# Substitutions in a minibinder against an acyl carrier protein

The target is an acyl carrier protein from Bacteroidia.

Target sequence: MMNDKMIRINLYKVLRKTGVPRDRIAEDASYENDMLMDDIDMTCFLFYLETKFNLAIENEVLPRINSVQSTISYLQQRCA

Starting binder sequence: QGPRLLFIEILYDYAGDDEELKEQVQSVIDALKASKGTKEELFAILDGAKEAFDAIVETFPEHKKHAPRFTNFVAEIEARVAAQ

The predicted pose of the binder on its target:
């Protein structure tokens, strides 16, 4: 499965594919407040994320998917 | 809006080695590339993407888990197209 380095590389690729400029992507960055993602950006991001990591994120988990760091934590749990 | 339509190319990956599915997805991709972005063209492209996804899930049921996200994303794009 993926190690932590691969999780980060792939998450950054997904954010770039969603349209987030590289200079807004950081480990501490929030999707809404730092990357300025709107609802459509988030839906696009979630689709790319689920595709890249071959998973389906439960609706009750979606509020946790709000920053790079929280997303990495979730992916480590699901993909480790 | 361009990055948001790139999801159609992901369907090409879902088609795997099935040549009929790849051709079906490629025709949608080609229509997107040729499009001038009119409402009529964009709705037709999105309908084609929905048809391709349905055909993909029929052939490769492991992709059915992506249906809720795909459906929601397409619906949000359709709403934006309707508003332009």
């Amino acid at each position: 499965m993926m190690n932590d380095k691969m999780i980060r590389i792939n998450l950054y690729k997904v954010l770039r594919k969603t349209g987030v400029p590289r200079d807004r992507i950081a480990e501490d960055a929030s999707y809404e407040n730092d990357m300025l993602m709107d609802d459509i950006d988030m839906t696009c991001f979630l689709f790319y994320l689920e595709t890249k990591f071959n998973l389906a994120i439960e609706n009750e988990v979606l509020p946790r998917i709000n920053s790079v760091q929280s997303t990495i934590s979730y992916l480590q749990q699901r993909c480790a | 809006q361009g990055p948001r339509l790139l999801f159609i190319e992901i369907l090409y990956d879902y088609a795997g080695d099935d040549e009929e599915l790849k051709e079906q997805v490629q025709s949608v991709i080609d229509a997107l590339k040729a499009s001038k972005g009119t409402k009529e063209e964009l709705f037709a492209i999105l309908d084609g993407a929905k048809e391709a996804f349905d055909a993909i899930v029929e052939t490769f049921p492991e992709h059915k888990k992506h249906a809720p996200r795909f459906t929601n994303f397409v619906a949000e794009i359709e709403a934006r197209v309707a508003a332009q």

All structures and outcomes here are computed predictions, not experimental measurements.

## Trial 1

Q: Does p.Arg69Gly weaken or strengthen the binder's association with the target?

A: It is predicted to weaken it. Glycine removes a long, positive side chain from binder helix 4. Neither the start nor the variant docks reliably, so contacts cannot explain the drop. The start remains the running best.

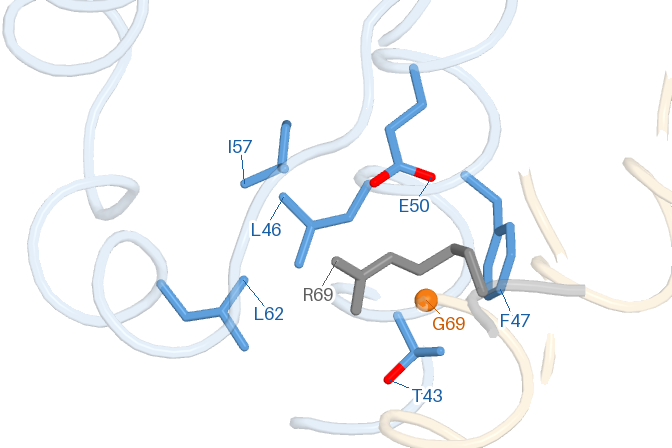
The p.Arg69Gly substitution (old side chain gray, new orange), with target Phe47, Glu50 and Ile57 in blue. Dashes in these pictures mark polar contacts in a single prediction; the description keeps to bonds found in a majority of the models.

## Trial 2

Q: Does p.Arg69Ala make a better, worse or equivalent binder?

A: A worse one, by prediction, again with no dependable placement. Alanine suits helices, so glycine's flexibility alone probably does not account for the previous result.

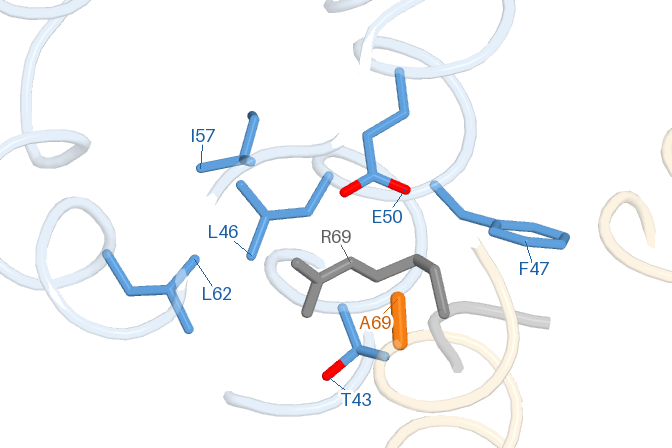
The p.Arg69Ala substitution, with target Phe47 and Glu50.

## Trial 3

Q: Does binding rise after p.Arg69Val?

A: No, predicted binding falls. Valine offers a short, branched hydrocarbon without arginine's reach or charge, and the docking stays uncertain.

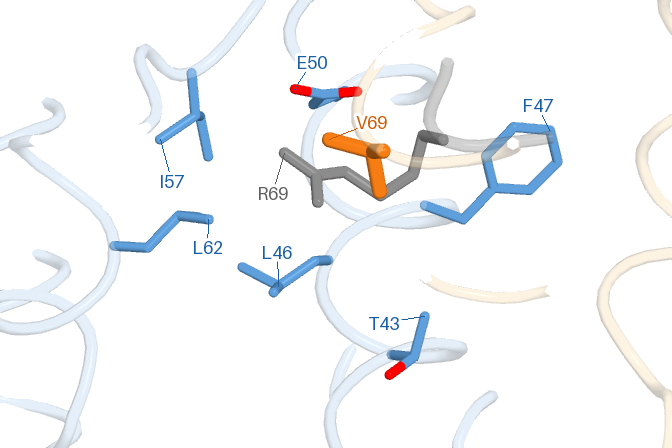
The p.Arg69Val substitution, with target Leu46, Phe47 and Glu50.

## Trial 4

Q: Were the binder to carry p.Arg69His, how would it fare?

A: Likely worse than the running best. There are no trustworthy contacts to read, but every replacement so far is shorter and largely uncharged, suggesting that length or charge matters.

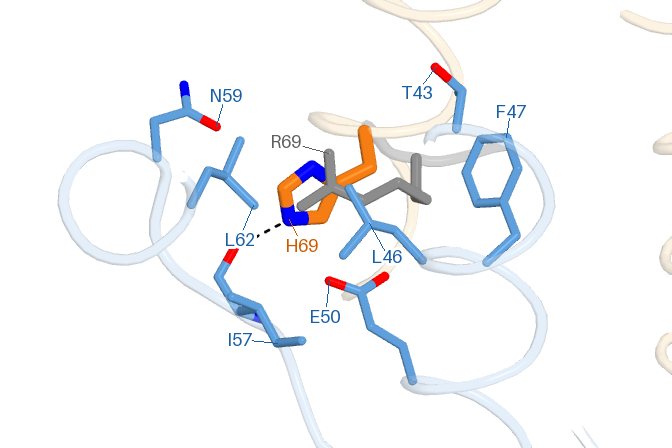
The p.Arg69His substitution, with target Phe47, Glu50 and Asn59.

## Trial 5

Q: Is p.Phe70Tyr + p.Phe73Gln harmful or helpful to the complex?

A: Harmful, as modelled. Both substitutions make binder helix 4 more polar, perhaps costing hydrophobic packing. The binding mode is unresolved, and neither can be blamed alone.

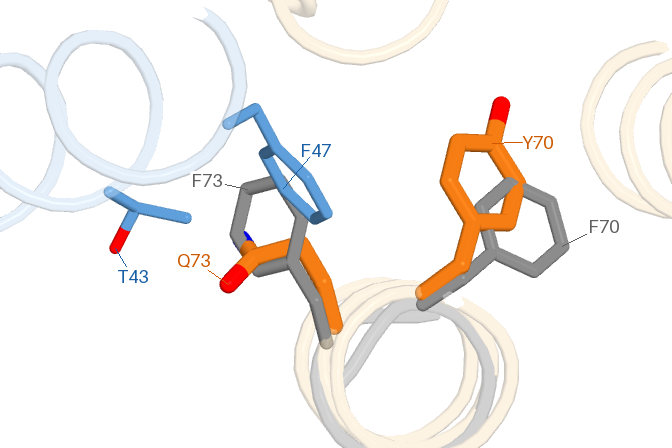
The p.Phe70Tyr + p.Phe73Gln pair, with target Thr43 and Phe47 and the old binder laid onto the new pose.

## Trial 6

Q: Does p.Ile10Ser weaken or strengthen the association?

A: It weakens the predicted association. Binder helix 1 trades a hydrophobic side chain for a small polar one. Lost packing is plausible, though no reliable complex confirms it. The start is still the running best.

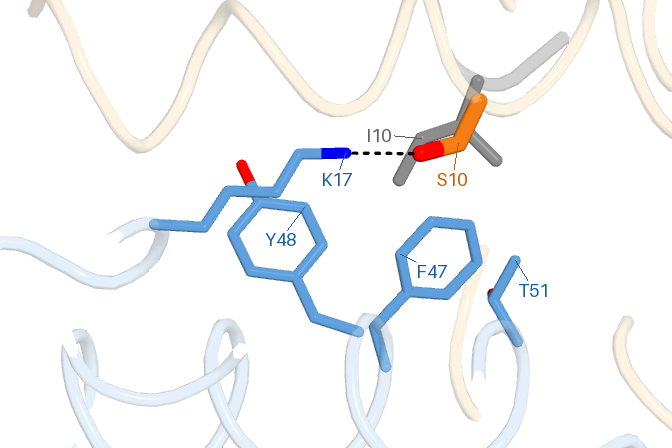
The p.Ile10Ser substitution, with target Phe47, Tyr48 and Thr51.

## Trial 7

Q: Is the binder with p.Phe7Met + p.Phe73Leu better, worse or equivalent?

A: Far better, by prediction, and it now docks convincingly. Met7 in binder helix 1 rests against target Phe47, while Leu73 in helix 4 covers the target's helical Thr43, Cys44 and Phe47. Slimmer hydrophobic side chains may fit where rigid rings crowded this surface, although neither substitution is isolated. Both are carried forward in the new running best.

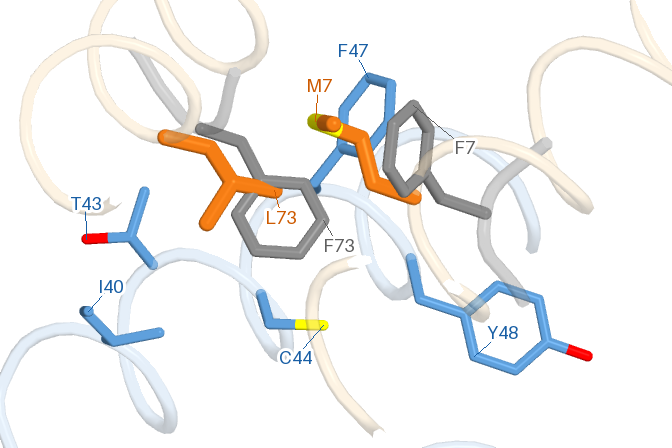
The p.Phe7Met + p.Phe73Leu pair, with target Thr43, Cys44 and Phe47.

## Trial 8

Q: Does binding rise with p.His66Phe?

A: No, predicted binding stays about level. His66 in binder helix 4 touches target Glu50; phenylalanine also reaches Thr51 and Asn54, and binder Lys65 gains a hydrogen bond to the Asn54 backbone. However, binder Pro3, Leu6 and Tyr14 lose their packing against target Ile40, Cys44 and Phe47, respectively. Gains and losses may cancel, and His66 stays.

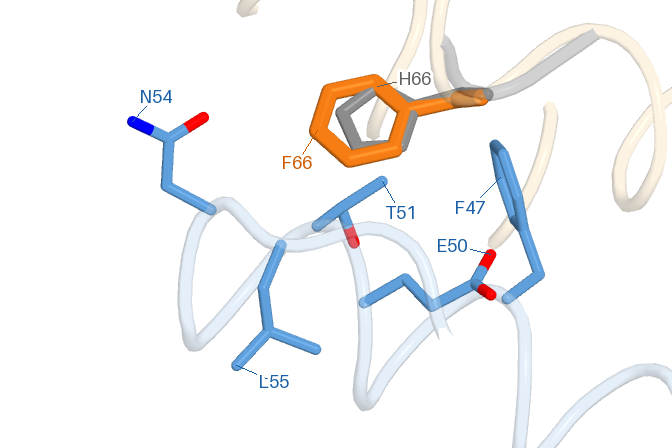
The p.His66Phe substitution, with target Glu50, Thr51 and Asn54.

## Trial 9

Q: How would p.His66Asn + p.Phe70Met fare relative to the running best?

A: Likely far worse. The binder gives up rings that lay against target Glu50 and Phe47, respectively, and its placement becomes uncertain. Their flat surfaces may matter, but this pair cannot separate their roles.

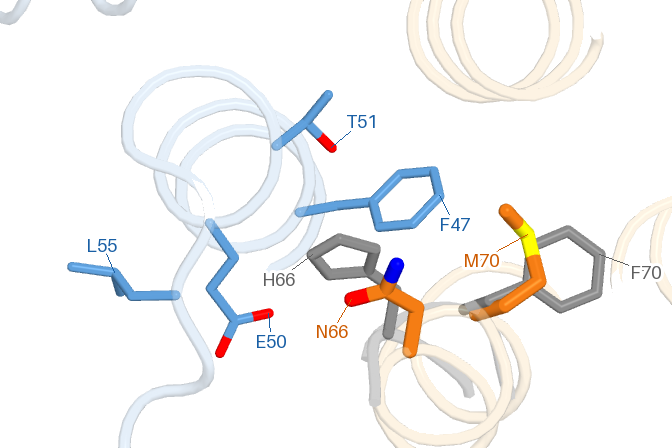
The p.His66Asn + p.Phe70Met variant laid onto the earlier pose, with target Phe47 and Glu50.

## Trial 10

Q: Does p.Lys65Arg + p.Arg69Met harm or help the complex?

A: It is predicted to harm it greatly. In the running best, binder Lys65 hydrogen-bonds to target Asn54. Binder Arg69 forms a salt bridge with target Glu50, hydrogen-bonds to the Ile57 backbone, and lies against Thr43, Leu46, Phe47, Glu50 and Leu62. Methionine cannot make those polar bonds, which may explain why reliable docking disappears, though Arg65 could contribute.

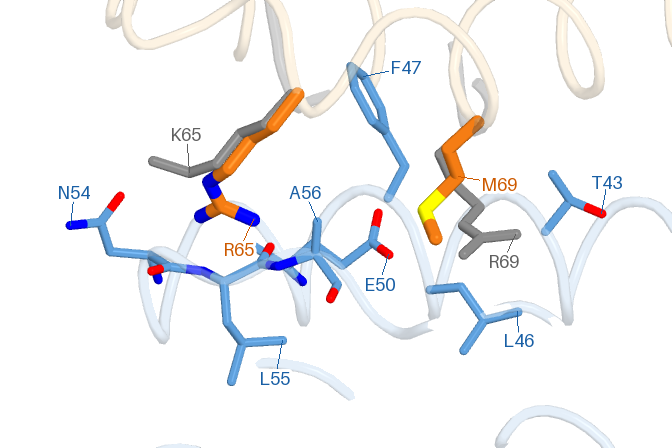
The p.Lys65Arg + p.Arg69Met variant laid onto the earlier pose, with target Glu50 and Asn54.

## Trial 11

Q: Does p.Pro3Val weaken or strengthen the association?

A: It sharply weakens the modelled association. Pro3, early in binder helix 1, meets target Ile40; with valine, no clear binding mode emerges. Valine is also hydrophobic, so proline's ring shape or backbone restraint may be what counts.

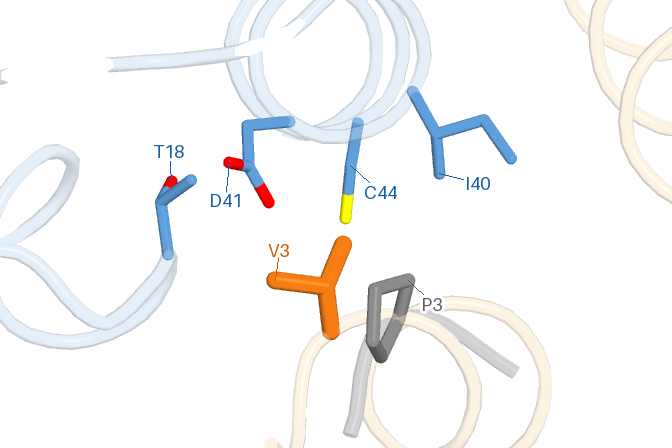
The p.Pro3Val variant laid onto the earlier pose, with target Ile40 and Cys44.

## Trial 12

Q: Does p.Arg69Lys + p.Arg80Ile give a better, worse or equivalent binder?

A: A far worse one, as computed, with uncertain docking. Lysine keeps the charge at binder position 69 but may not engage both target Glu50 and the Ile57 backbone. Farther along helix 4, Arg80 leans on target Ile40 and forms a salt bridge with Asp38, which isoleucine cannot replace. Either substitution could be responsible.

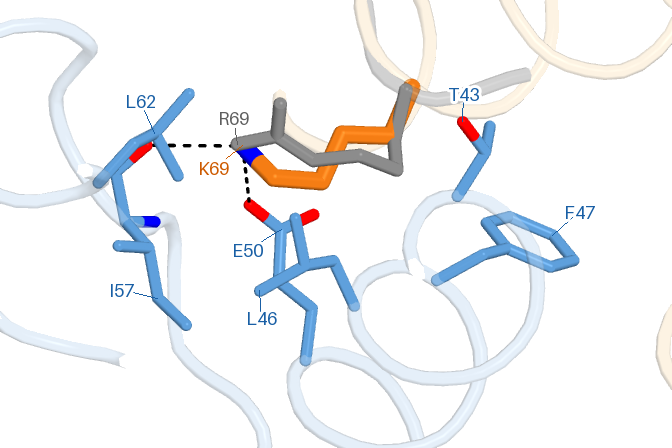
The p.Arg69Lys substitution, with target Glu50 and Ile57.

## Trial 13

Q: Does binding rise after p.Lys65Glu?

A: No, predicted binding falls steeply. Binder Lys65 runs along the target loop at Asn54, Leu55 and Ala56, hydrogen-bonding to Asn54. Glutamate is shorter, cannot donate that bond and brings negative charge toward an acidic surface, any of which might explain why the variant finds no settled position.

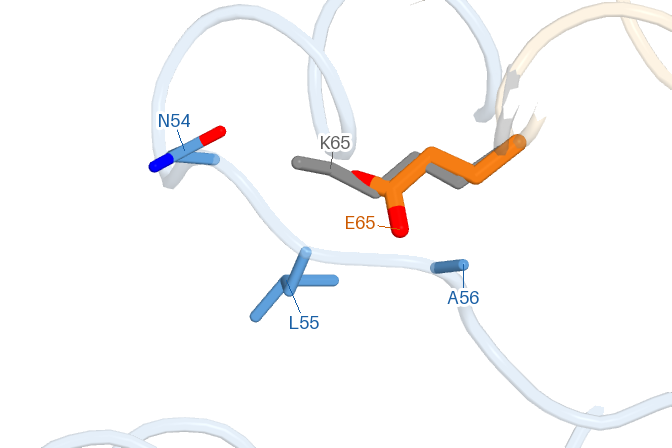
The p.Lys65Glu substitution, with target Asn54, Leu55 and Ala56.

## Trial 14

Q: With Met7 and Leu73 in place, how would a binder carrying p.Arg69Gly fare?

A: Likely far worse than the running best, and it no longer docks reliably. This time we can see what is removed: arginine's salt bridge to target Glu50, its bond to the Ile57 backbone and its broad packing. Arg69 appears to be an anchor.

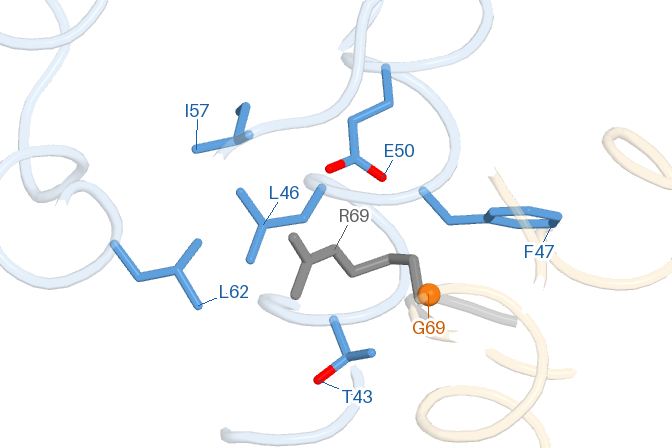
The p.Arg69Gly variant laid onto the earlier pose, with target Phe47, Glu50 and Ile57.

## Trial 15

Q: Is p.Leu73Tyr harmful or helpful?

A: Very harmful, by prediction. Binder Leu73 nestles against target Thr43, Cys44 and Phe47, whereas the variant cannot be placed with confidence. A bulky ring with a hydroxyl probably fits this compact patch poorly, consistent with the uncertain docking of the Phe73 designs.

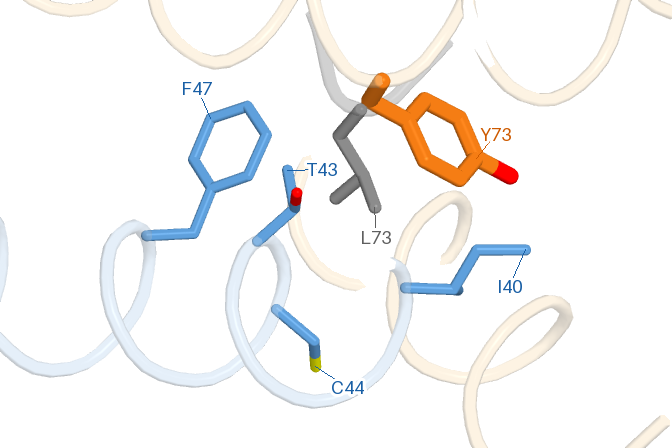
The p.Leu73Tyr substitution, with target Thr43, Cys44 and Phe47.

## Trial 16

Q: Does p.His66Asn alone weaken or strengthen the association?

A: It is predicted to weaken it severely, leaving the docking unresolved even with binder Phe70 intact. Histidine and phenylalanine both lie against target Glu50 and fare similarly, so position 66 seems to need a ring or comparable bulk.

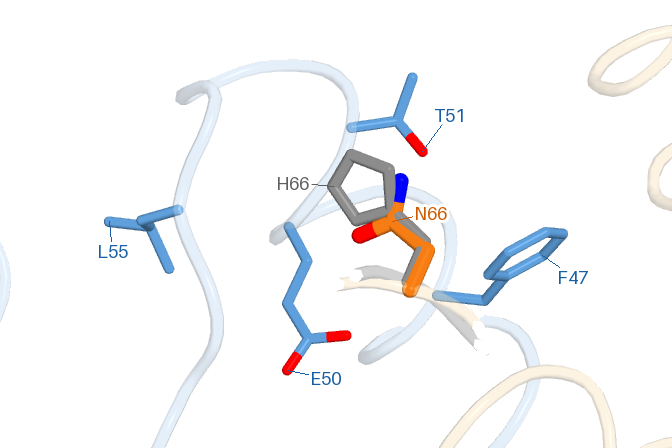
The p.His66Asn variant laid onto the earlier pose, with target Glu50 and Thr51.

## Trial 17

Q: Is the p.Leu73Ile binder better, worse or equivalent?

A: Far worse, as modelled, with no dependable fit against target Thr43, Cys44 and Phe47. Isoleucine matches leucine in size but branches nearer the backbone, suggesting that this site selects for shape as well as hydrophobicity.

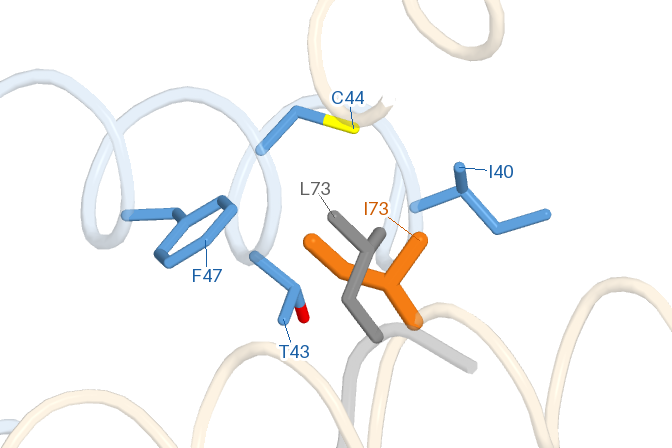
The p.Leu73Ile substitution, with target Thr43, Cys44 and Phe47.

## Trial 18

Q: Does binding rise with p.Asn72Gln?

A: Yes, predicted binding rises. Both residues touch target Thr43 from binder helix 4. Elsewhere, binder Lys65 loses contact with target Ala56, and binder His66 with target Glu50, so the contacts do not explain the gain. Glutamine's greater preference for helices may contribute. The substitution is kept.

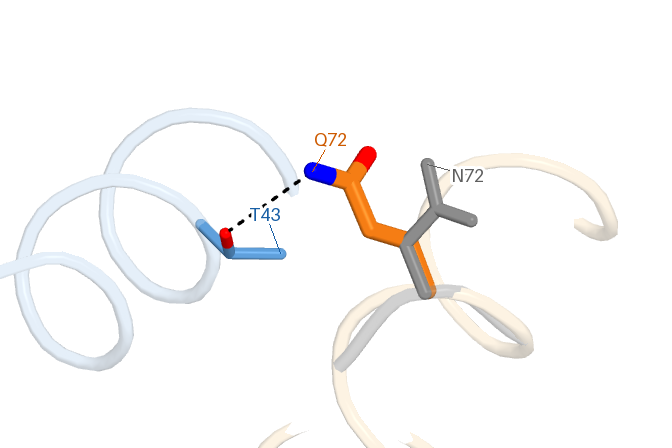
The p.Asn72Gln substitution, with target Thr43.

## What this target wants from a binder

The overall best design carries p.Phe7Met + p.Asn72Gln + p.Phe73Leu and is predicted to bind far better than the start.

Final binder sequence: QGPRLLMIEILYDYAGDDEELKEQVQSVIDALKASKGTKEELFAILDGAKEAFDAIVETFPEHKKHAPRFTQLVAEIEARVAAQ

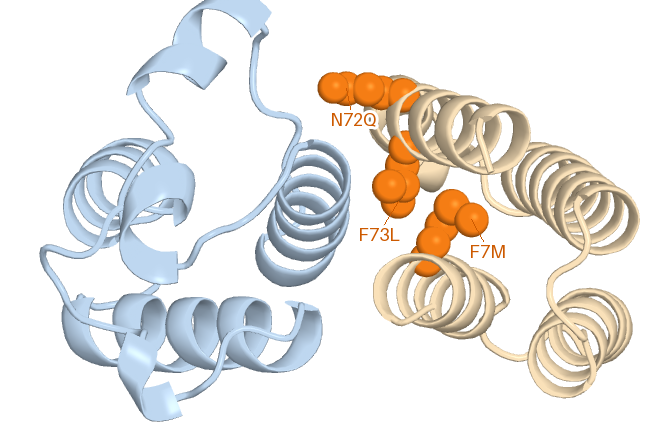
The final complex, with the target pale blue, the binder pale orange and side chains that differ from the start as orange spheres.

The predictions favor a closely fitted hydrophobic center, with binder Met7, Ile10, Tyr14, Phe70 and Leu73 gathered around target Phe47. They prefer methionine at 7 paired with leucine at 73, along with proline at 3, a ring at 66 and glutamine over asparagine at 72.

Around that center they favor long, positive side chains on the binder: Arg69 for target Glu50 and the Ile57 backbone, Lys65 for the Asn54 loop, and possibly Arg80, never changed alone, for Asp38. Binder Glu9 also pairs with target Lys17, and binder Glu76 hydrogen-bonds to target Thr43, though neither is varied.

They disfavor aromatic or beta-branched residues at binder position 73, valine at 3, asparagine at 66, a negative charge at 65, and short, uncharged replacements for Arg69.